# Recognition of TsaE by a helical minibinder

A surface built from strands, loops and short helices sets a binder several chemical problems at once. Nonpolar side chains need covering, exposed backbone groups need partners if they lose their water, and nearby charges must be accommodated. The site considered here has all of these features. It lies on bacterial TsaE, a protein of tRNA threonylcarbamoyladenosine biosynthesis, and a 67-residue minibinder meets it with two helices.

Target sequence: MGSPADLASWTAGFITRSGEETERAAEAFAALLPPDTVLTLEGDLGTGKTTFVRGLVRGLGVTGDITSPSFALLNVHEGRRQVFHVDAYRLQAGAGLDDLMIWDVARSPWNVLVEWPERVATHLPRGLWKLKASILADGGHRYDLTLPG

Starting binder: SLLEAMIEVVIELIEQTIEVIEETIEKIEEAGSRMSPEELRKNIRELDTLTRLAIKYIERLIELLNQ

Folding the sequences together gives this model.
Amino acid sequence: MGSPADLASWTAGFITRSGEETERAAEAFAALLPPDTVLTLEGDLGTGKTTFVRGLVRGLGVTGDITSPSFALLNVHEGRRQVFHVDAYRLQAGAGLDDLMIWDVARSPWNVLVEWPERVATHLPRGLWKLKASILADGGHRYDLTLPG
Amino acid sequence: SLLEAMIEVVIELIEQTIEVIEETIEKIEEAGSRMSPEELRKNIRELDTLTRLAIKYIERLIELLNQ
């Protein structure tokens, strides 16, 4: 629907129709994401989250190989921004984001990307951005951005 | 118990962090001189961050074991 560089397009629900489009849209979205901000990304398998994260990480100024290892809880990418990518699926209920010690090592400008945010929900920071990925009936992917407060 | 569960989480964090460190080192070794100075610098910074995390997780584990 609108431009991926326009914040309103994401809060209205941004739709993509291919993996390539998703990756490019995510790369453009990176320019909208403030530094020193946590972004959560929820959605079922097959909603294109891995492709979205790859594009987003590239847009945050990380070059080179951005493929994540399988089942890695935390990946660190260094670039224009320091990016911490958390796949919280493996965390026990009740564990919080603080248990990952990210804040002890983070250097501004950074971003933290959290997949499966429900697994860390007991203490999420204020001011976080939320994206919900879903699959449309026609097979398209929809990304709904919710801003803090 | 909650203590036992947290100890298991911290141990898993240590193990996964070491695995990523090993993979990053392997990437540097496989590329050798073909890796640009810029890319090498980024990988070294990544190793620095991962090492700092591993130290924090080990400190946390010691703390939990002393409870």
């Amino acid at each position: 629907m609108g431009s991926p560089a326009d914040l309103a397009s994401w809060t209205a629900g941004f739709i993509t129709r291919s993996g390539e489009e998703t990756e490019r849209a995510a790369e453009a979205f990176a320019a909208l994401l403030p530094p020193d901000t946590v972004l959560t990304l929820e959605g079922d398998l097959g909603t294109g989250k891995t492709t979205f994260v790859r594009g987003l990480v590239r847009g945050l100024g990380v070059t080179g190989d951005i493929t994540s290892p399988s089942f890695a809880l935390l990946n660190v990418h260094e670039g224009r921004r320091q990016v911490f990518h958390v796949d919280a699926y493996r965390l026990q209920a009740g564990a919080g984001l603080d248990d990952l010690m990210i804040w002890d090592v983070a250097r501004s400008p950074w971003n933290v990307l959290v997949e499966w945010p429900e697994r860390v929900a007991t203490h999420l920071p204020r001011g976080l951005w939320k994206l919900k990925a879903s699959i449309l009936a026609d097979g398209g992917h929809r990304y709904d951005l919710t801003l803090p407060g | 118990s909650l203590l036992e569960a947290m100890i298991e989480v911290v141990i898993e964090l240590i193990e996964q962090t070491i695995e990523v460190i090993e993979e990053t080192i392997e990437k540097i070794e496989e590329a050798g001189s073909r890796m640009s100075p810029e890319e090498l610098r980024k990988n070294i910074r990544e190793l620095d961050t991962l090492t700092r995390l591993a130290i924090k997780y080990i400190e946390r584990l010691i703390e939990l074991l002393n409870q």

Every structure and every effect on binding described here comes from computation, and none from measurement.

In the starting model, binder helix 1 lies against target A72, L73, R90, D99 and L100. Helix 2 runs from the target's strand residues V76, E78, Q82 and F84 to the stretch between L100 and R107. Each mutant is made from, and compared with, the best design so far, called the reference. Mutations are carried forward only when their mutant replaces it.

## L3->I

Binder L3, near the start of helix 1, has no lasting contact with the target. Scored against TsaE, the L3->I mutant shows no change in predicted affinity. Isoleucine likewise finds no partner, as might be expected of a conservative exchange away from the interface. Binder T49 loses touch with target V105 at no evident cost, and L3 is retained.

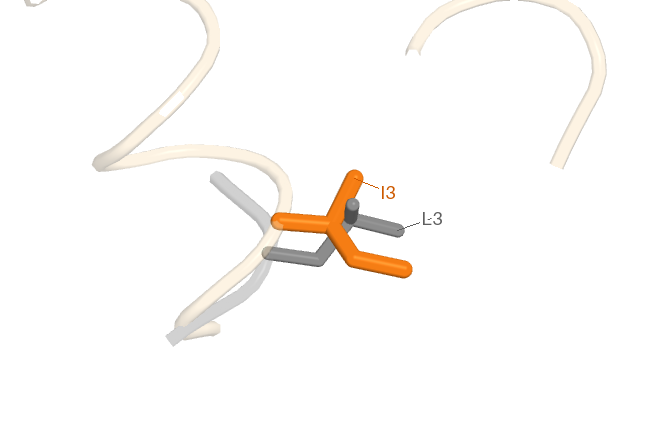
The L3->I site, with the old side chain gray and the new one orange; target residues, blue in the close-ups, are too distant to appear here. In every panel, a dashed line is a polar contact in that particular model; the text follows the consensus of the predictions, so the two can differ.

## L13->F/Y57->I/R60->K

L13 on helix 1 rests against target L73 and L100. On helix 2, Y57 covers target L100 and M101 and hydrogen-bonds to the L100 backbone, while R60 leans on M101. The three mutations are evaluated together, and the prediction is strongly unfavorable.

F13 adds target L74 to its contacts and K60 gains a salt bridge to target D99, but I57 only grazes M101 and cannot make the hydrogen bond. Loss of the tyrosine is a plausible cause, although this mutant does not isolate it. The reference stands.

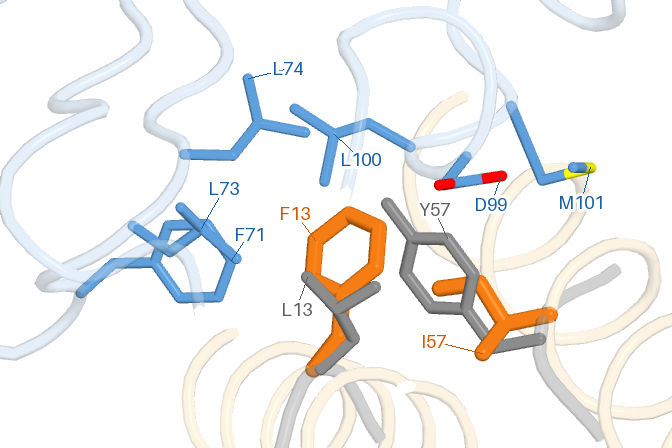
L13->F and Y57->I among target F71, L73, L74, D99, L100 and M101.

## V9->Q

V9 on helix 1 makes only glancing contact with the target's loop residues L91 and Q92. With V9->Q, modelled binding improves over the reference.

The glutamine lies against target Q92 and hydrogen-bonds to its backbone. Its greater reach and polar tip probably suit a loop whose main chain valine cannot engage. Elsewhere, binder R52 gains a hydrogen bond to the backbone of target D104. This mutant becomes the reference.

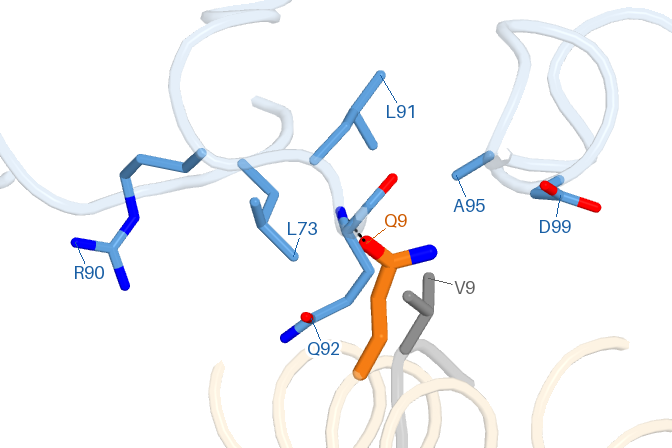
V9->Q beside target L73, R90, L91, Q92, A95 and D99.

## E12->D

E12 on helix 1 touches target L73 and forms a salt bridge with target R90. The E12->D mutant has about the same computed affinity as the reference.

Shorter by one methylene, aspartate holds neither contact, while binder Q9 now reaches L73. The salt bridge may be worth little, as is common for ion pairs that compete with water. E12 stays.

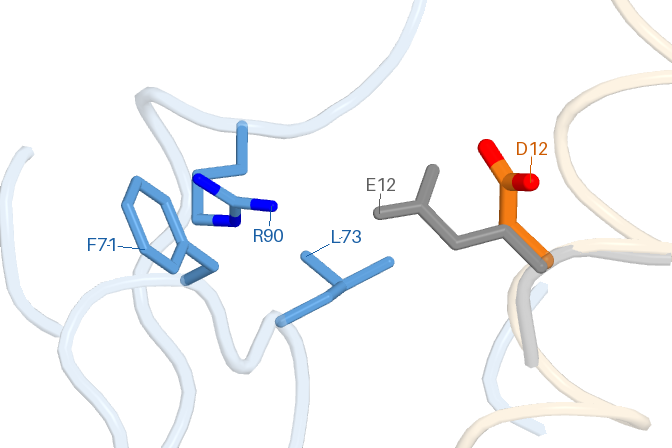
E12->D with target F71, L73 and R90.

## L13->S

L13->S alters the helix 1 leucine that lies against target L73 and L100. Its predicted effect on binding is unfavorable.

Serine scarcely reaches either leucine, and binder T49 and L53 lose contact with target V105 and M101, respectively. New contacts from binder E12 to target Q92 and binder E23 to target P69 evidently do not compensate. Position 13 appears to need nonpolar bulk, and the serine is not kept.

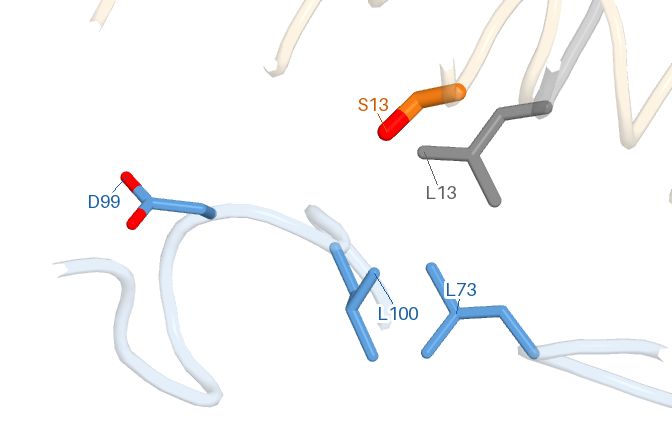
L13->S facing target L73, D99 and L100.

## K56->L

K56 on helix 2 lies along target M101 and D104. With K56->L, predicted binding deteriorates sharply.

The binder adopts a different pose, in which L56 meets target V76 and F84. Lysine offers a hydrocarbon stem to the methionine and a positive tip near the aspartate, whereas a wholly nonpolar side chain may encourage a competing, poorer arrangement. The reference keeps K56.

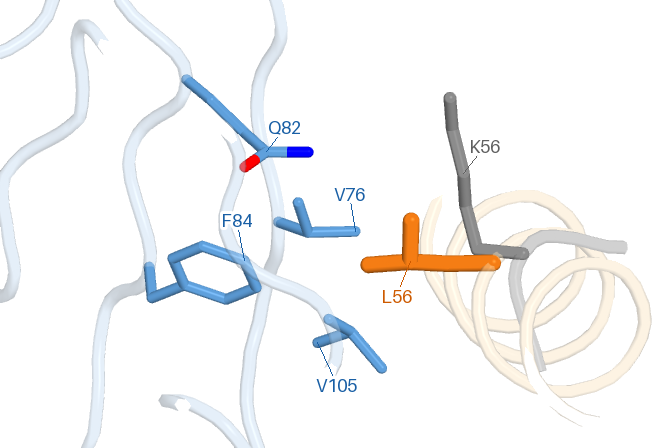
K56->L with target V76, Q82, F84 and V105, the reference binder laid onto the mutant's pose.

## L13->F/R45->Y/Y57->K

In the reference, binder L13 touches target L73 and L100, R45 on helix 2 touches target E78, and Y57 engages target L100 and M101. Scored against the target, the triple mutant shows a large loss in predicted affinity.

F13 additionally reaches target L91, and Y45 stays on E78. K57 still lies against L100 and M101 but lacks the backbone hydrogen bond. Binder Q9 and Q16 also lose their bonds to the backbone of target Q92 and L73, although binder E46 gains one to that of E78. The lost bonds may explain the result, but no single mutation can be blamed. None is kept.

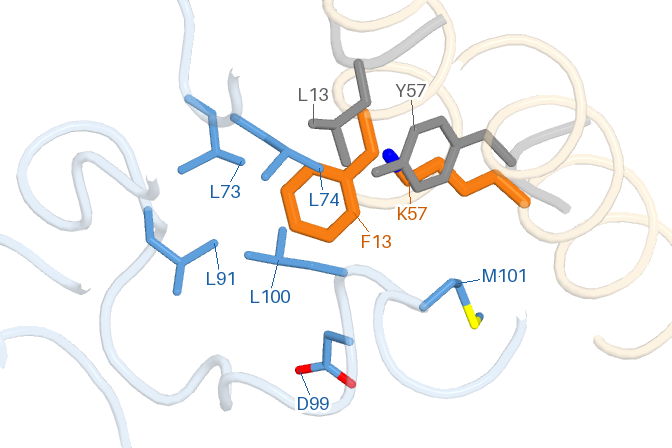
Y57->K and L13->F with target L73, L74, L91, D99, L100 and M101.

## E46->R

E46 on helix 2 sits against another acidic residue, target E78. When E46->R is evaluated for its effect on binding, the computed verdict is favorable.

R46 hydrogen-bonds to the backbone of target V76, and the charge reversal probably also relieves repulsion near E78. Elsewhere, binder Q9 picks up target L73, while binder R52 loses both its bond to target D104 and its close approach to the like-charged target R107. The new reference carries Q9 and R46.

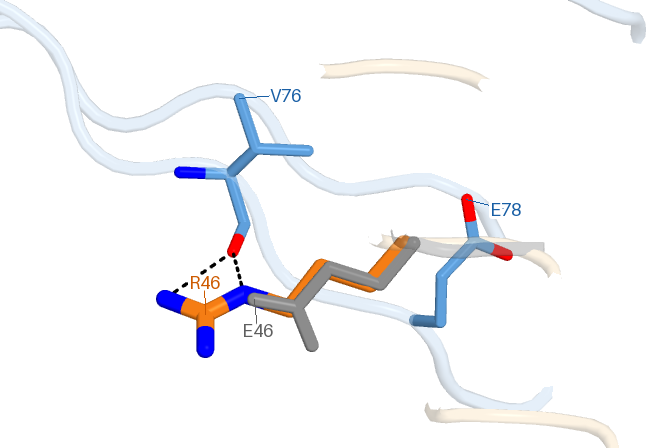
E46->R beside target V76 and E78.

## Q9->W/T49->F/Y57->I

All three binder residues combine packing with hydrogen bonding. Q9 bonds to the backbone of target Q92 and Y57 to that of target L100, while T49 on helix 2 bonds to target Q82 amid V76, F84 and V105. With Q9->W/T49->F/Y57->I, modelled binding falls far below the reference.

The mutant cannot be placed reliably on the target, so there are no new contacts to interpret. Lost hydrogen bonds and crowding by the added rings are both possible causes. The reference is unchanged.

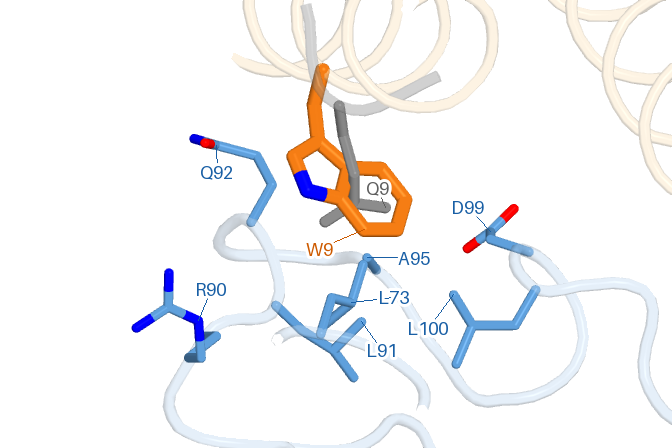
Q9->W with target L73, R90, L91, Q92, A95, D99 and L100.

## L53->M/Y57->E/R60->M

L53, Y57 and R60 occupy successive turns of helix 2 and converge on target M101, with L53 also touching target V105 and Y57 bonding to target L100. This mutant suffers a large loss in computed affinity.

Again the model gives no trustworthy pose. A carboxylate in place of the tyrosine ring would be a poor match for the nonpolar L100 and M101 and the acidic D99 of the target, but that is chemical inference alone. The mutations are dropped.

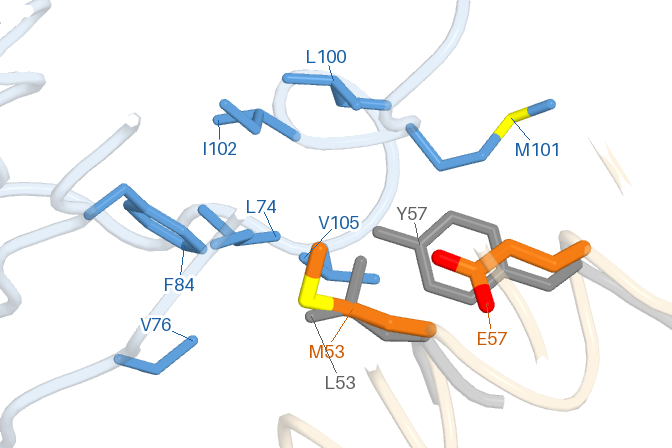
L53->M and Y57->E with target L74, V76, F84, L100, M101, I102 and V105.

## E8->R/E12->W/Y57->N

On helix 1, E8 has no regular partner and E12 now only brushes target R90. On helix 2, Y57 holds target L100 and M101. The predicted effect of the combined mutations is strongly unfavorable.

R8 remains out of contact and W12 settles against target L73 and R90. N57 merely skims target D99, L100 and M101, without the backbone bond. Binder R52 also moves close to target R107, and binder T49 loses target V105. Suspicion again falls on position 57, though the accompanying mutations prevent proof. The reference stands.

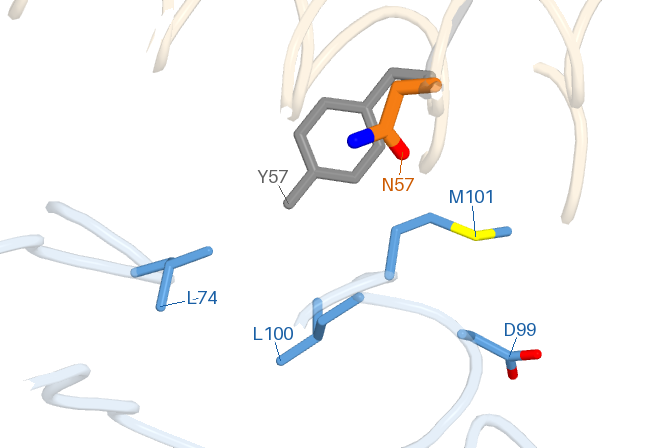
Y57->N with target L74, D99, L100 and M101.

## L13->M

L13->M puts a more flexible nonpolar chain in place of the leucine that touches target L73 and L100. Predicted binding holds steady.

Methionine keeps the contact with L73 but not with L100, and binder R52 approaches target R107. Unlike serine, methionine presumably supplies enough hydrocarbon to serve here. It is not carried forward.

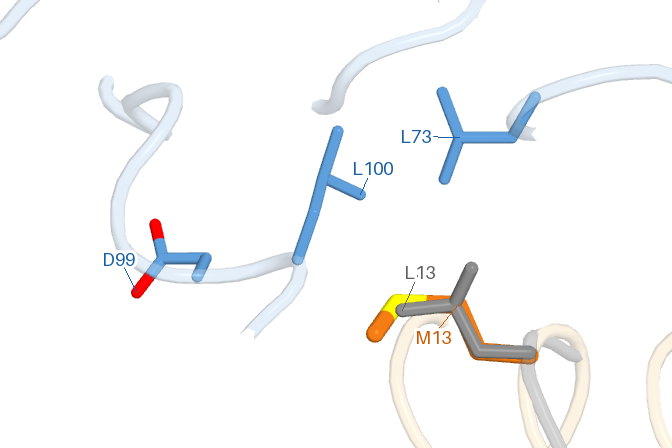
L13->M facing target L73, D99 and L100.

## L13->W/V20->Q/K42->N

On helix 1, L13 contacts target L73 and L100, and V20 rests on target P69. On helix 2, K42 touches target E78 and G79 and hydrogen-bonds to the backbone of target G61. Scored against TsaE, this mutant shows a gain in predicted affinity.

W13 retains both leucine contacts and extends to target A95 and D99. Q20 hydrogen-bonds to the backbone of the target's strand residues L74 and V76, while N42 keeps only the E78 contact. Binder R46 now also touches E78, and binder Q9 leaves L73. Broader burial by the indole and pairing with the strand are both plausible contributors, but their shares cannot be separated. All three mutations enter the reference.

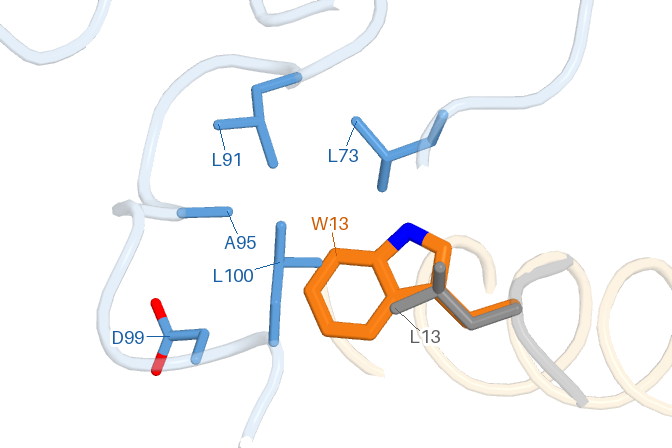
L13->W among target L73, L91, A95, D99 and L100.

## R60->K

R60, toward the end of helix 2, leans on target M101. Evaluated alone, R60->K is predicted to be neutral.

Lysine makes the same contact, probably because either long side chain can lay its stem against methionine. This suggests that R60->K was not the main liability in L13->F/Y57->I/R60->K, although the background differs. R60 is retained.

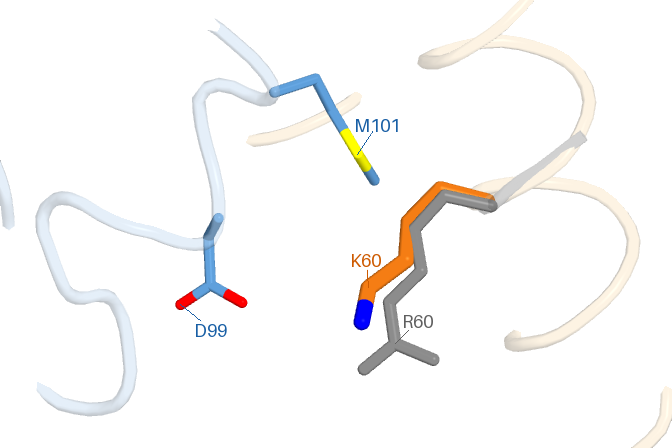
R60->K beside target D99 and M101.

## E12->N

In the current reference, E12 on helix 1 makes only marginal contact with target Q92. With E12->N, modelled binding stays level.

Asparagine has no persistent partner, and a new salt bridge between binder R45 and target E78 brings no evident net benefit. Like the aspartate mutant, this one suggests that position 12 contributes little. E12 remains.

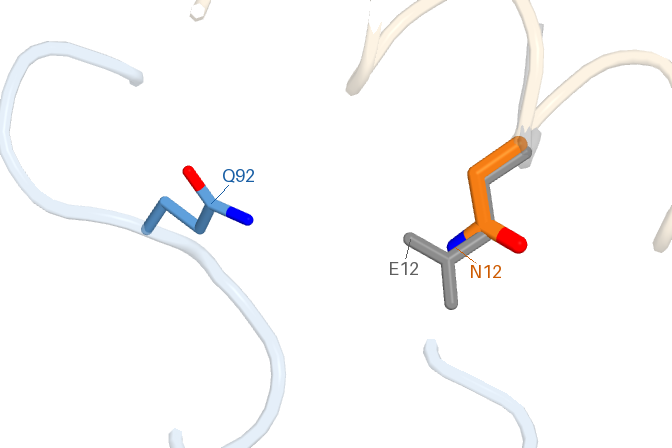
E12->N near target Q92.

## E39->D

E39, early in helix 2, just reaches the target's loop residues T63 and G64. The E39->D mutant shows essentially no change in computed affinity.

Aspartate forms a hydrogen bond to T63, but at the rim of the interface such a bond may do little more than replace one to water. The reference keeps E39.

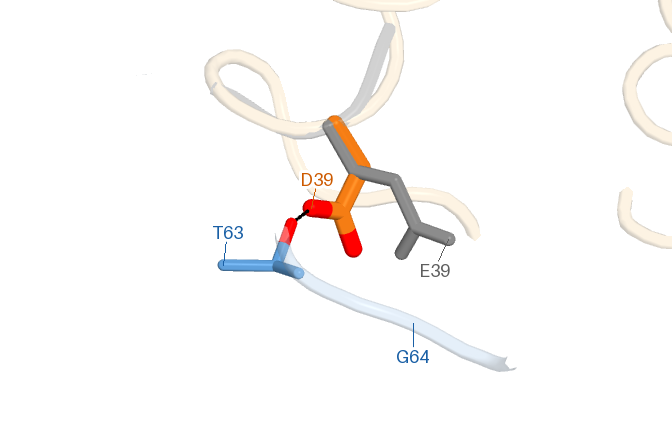
E39->D beside target T63 and G64.

## Q20->F

Q20 on helix 1 hydrogen-bonds to the backbone of target L74 and V76. When Q20->F is evaluated for binding, the prediction is neutral.

Phenylalanine gives up those bonds and lies against target A72 and N75, while binder R46 gains a hydrogen bond to N75. Either the new contacts offset the lost ones, or position 20 contributes little in both forms. Q20 is retained.

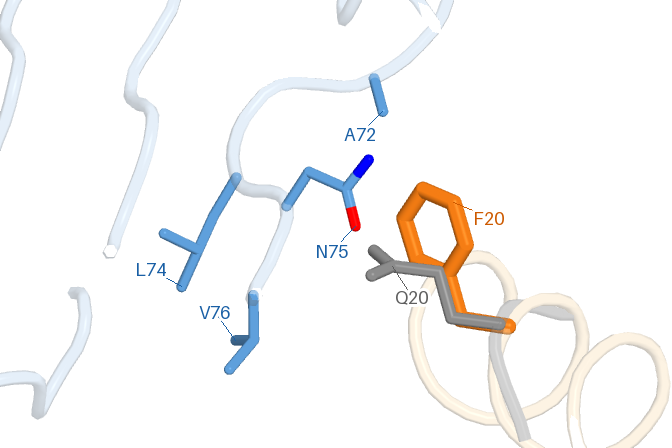
Q20->F with target A72, L74, N75 and V76.

## The resulting complex

The best design of the series carries V9->Q/L13->W/V20->Q/K42->N/E46->R. It ranks far above the starting binder in predicted binding, and its interface is modelled with confidence.

Final binder: SLLEAMIEQVIEWIEQTIEQIEETIEKIEEAGSRMSPEELRNNIRRLDTLTRLAIKYIERLIELLNQ

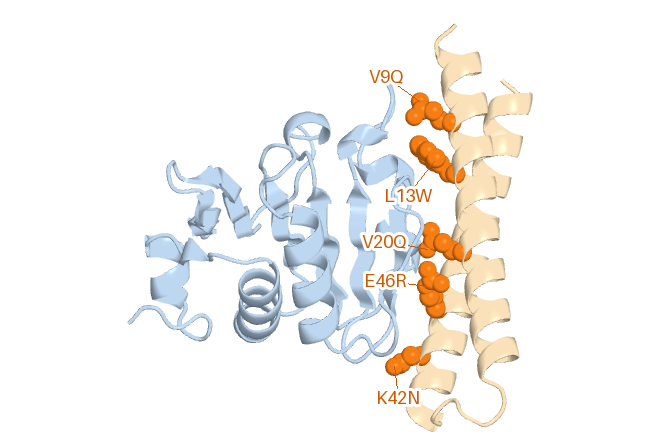
The whole final complex, with the target pale blue, the binder pale orange and the side chains that differ from the start as orange spheres.

## What TsaE asks of a binder

The predictions favor nonpolar cover for target L73, L100 and M101, together with side chains that hydrogen-bond to the target's backbone. On helix 1, position 13 calls for a substantial hydrophobic residue. Leucine and methionine are comparable, serine is poorer, and tryptophan belongs to the best combination. Glutamine is preferred to valine at position 9, where it reaches the backbone of target Q92. Binder Q16 bonds to the backbone of target L73, and position 20 accepts glutamine or phenylalanine.

On helix 2, the models favor arginine over glutamate at position 46, beside target V76 and E78, and lysine over leucine at 56. Tyrosine at 57 supplies both packing and a backbone bond. Every mutant lacking it fares far worse, although each also carries other mutations. Binder T49 and L53 cover target V76, F84, M101 and V105 between them and are prudently kept, though neither is varied alone. Position 60 accepts arginine or lysine, and the single exchanges at 3, 12 and 39 make little difference.

The changes to avoid, on these predictions, are a small polar residue at 13, an acid at 46, leucine at 56 and combinations that remove Y57. A contact gained at the rim is not by itself a reason to expect tighter binding.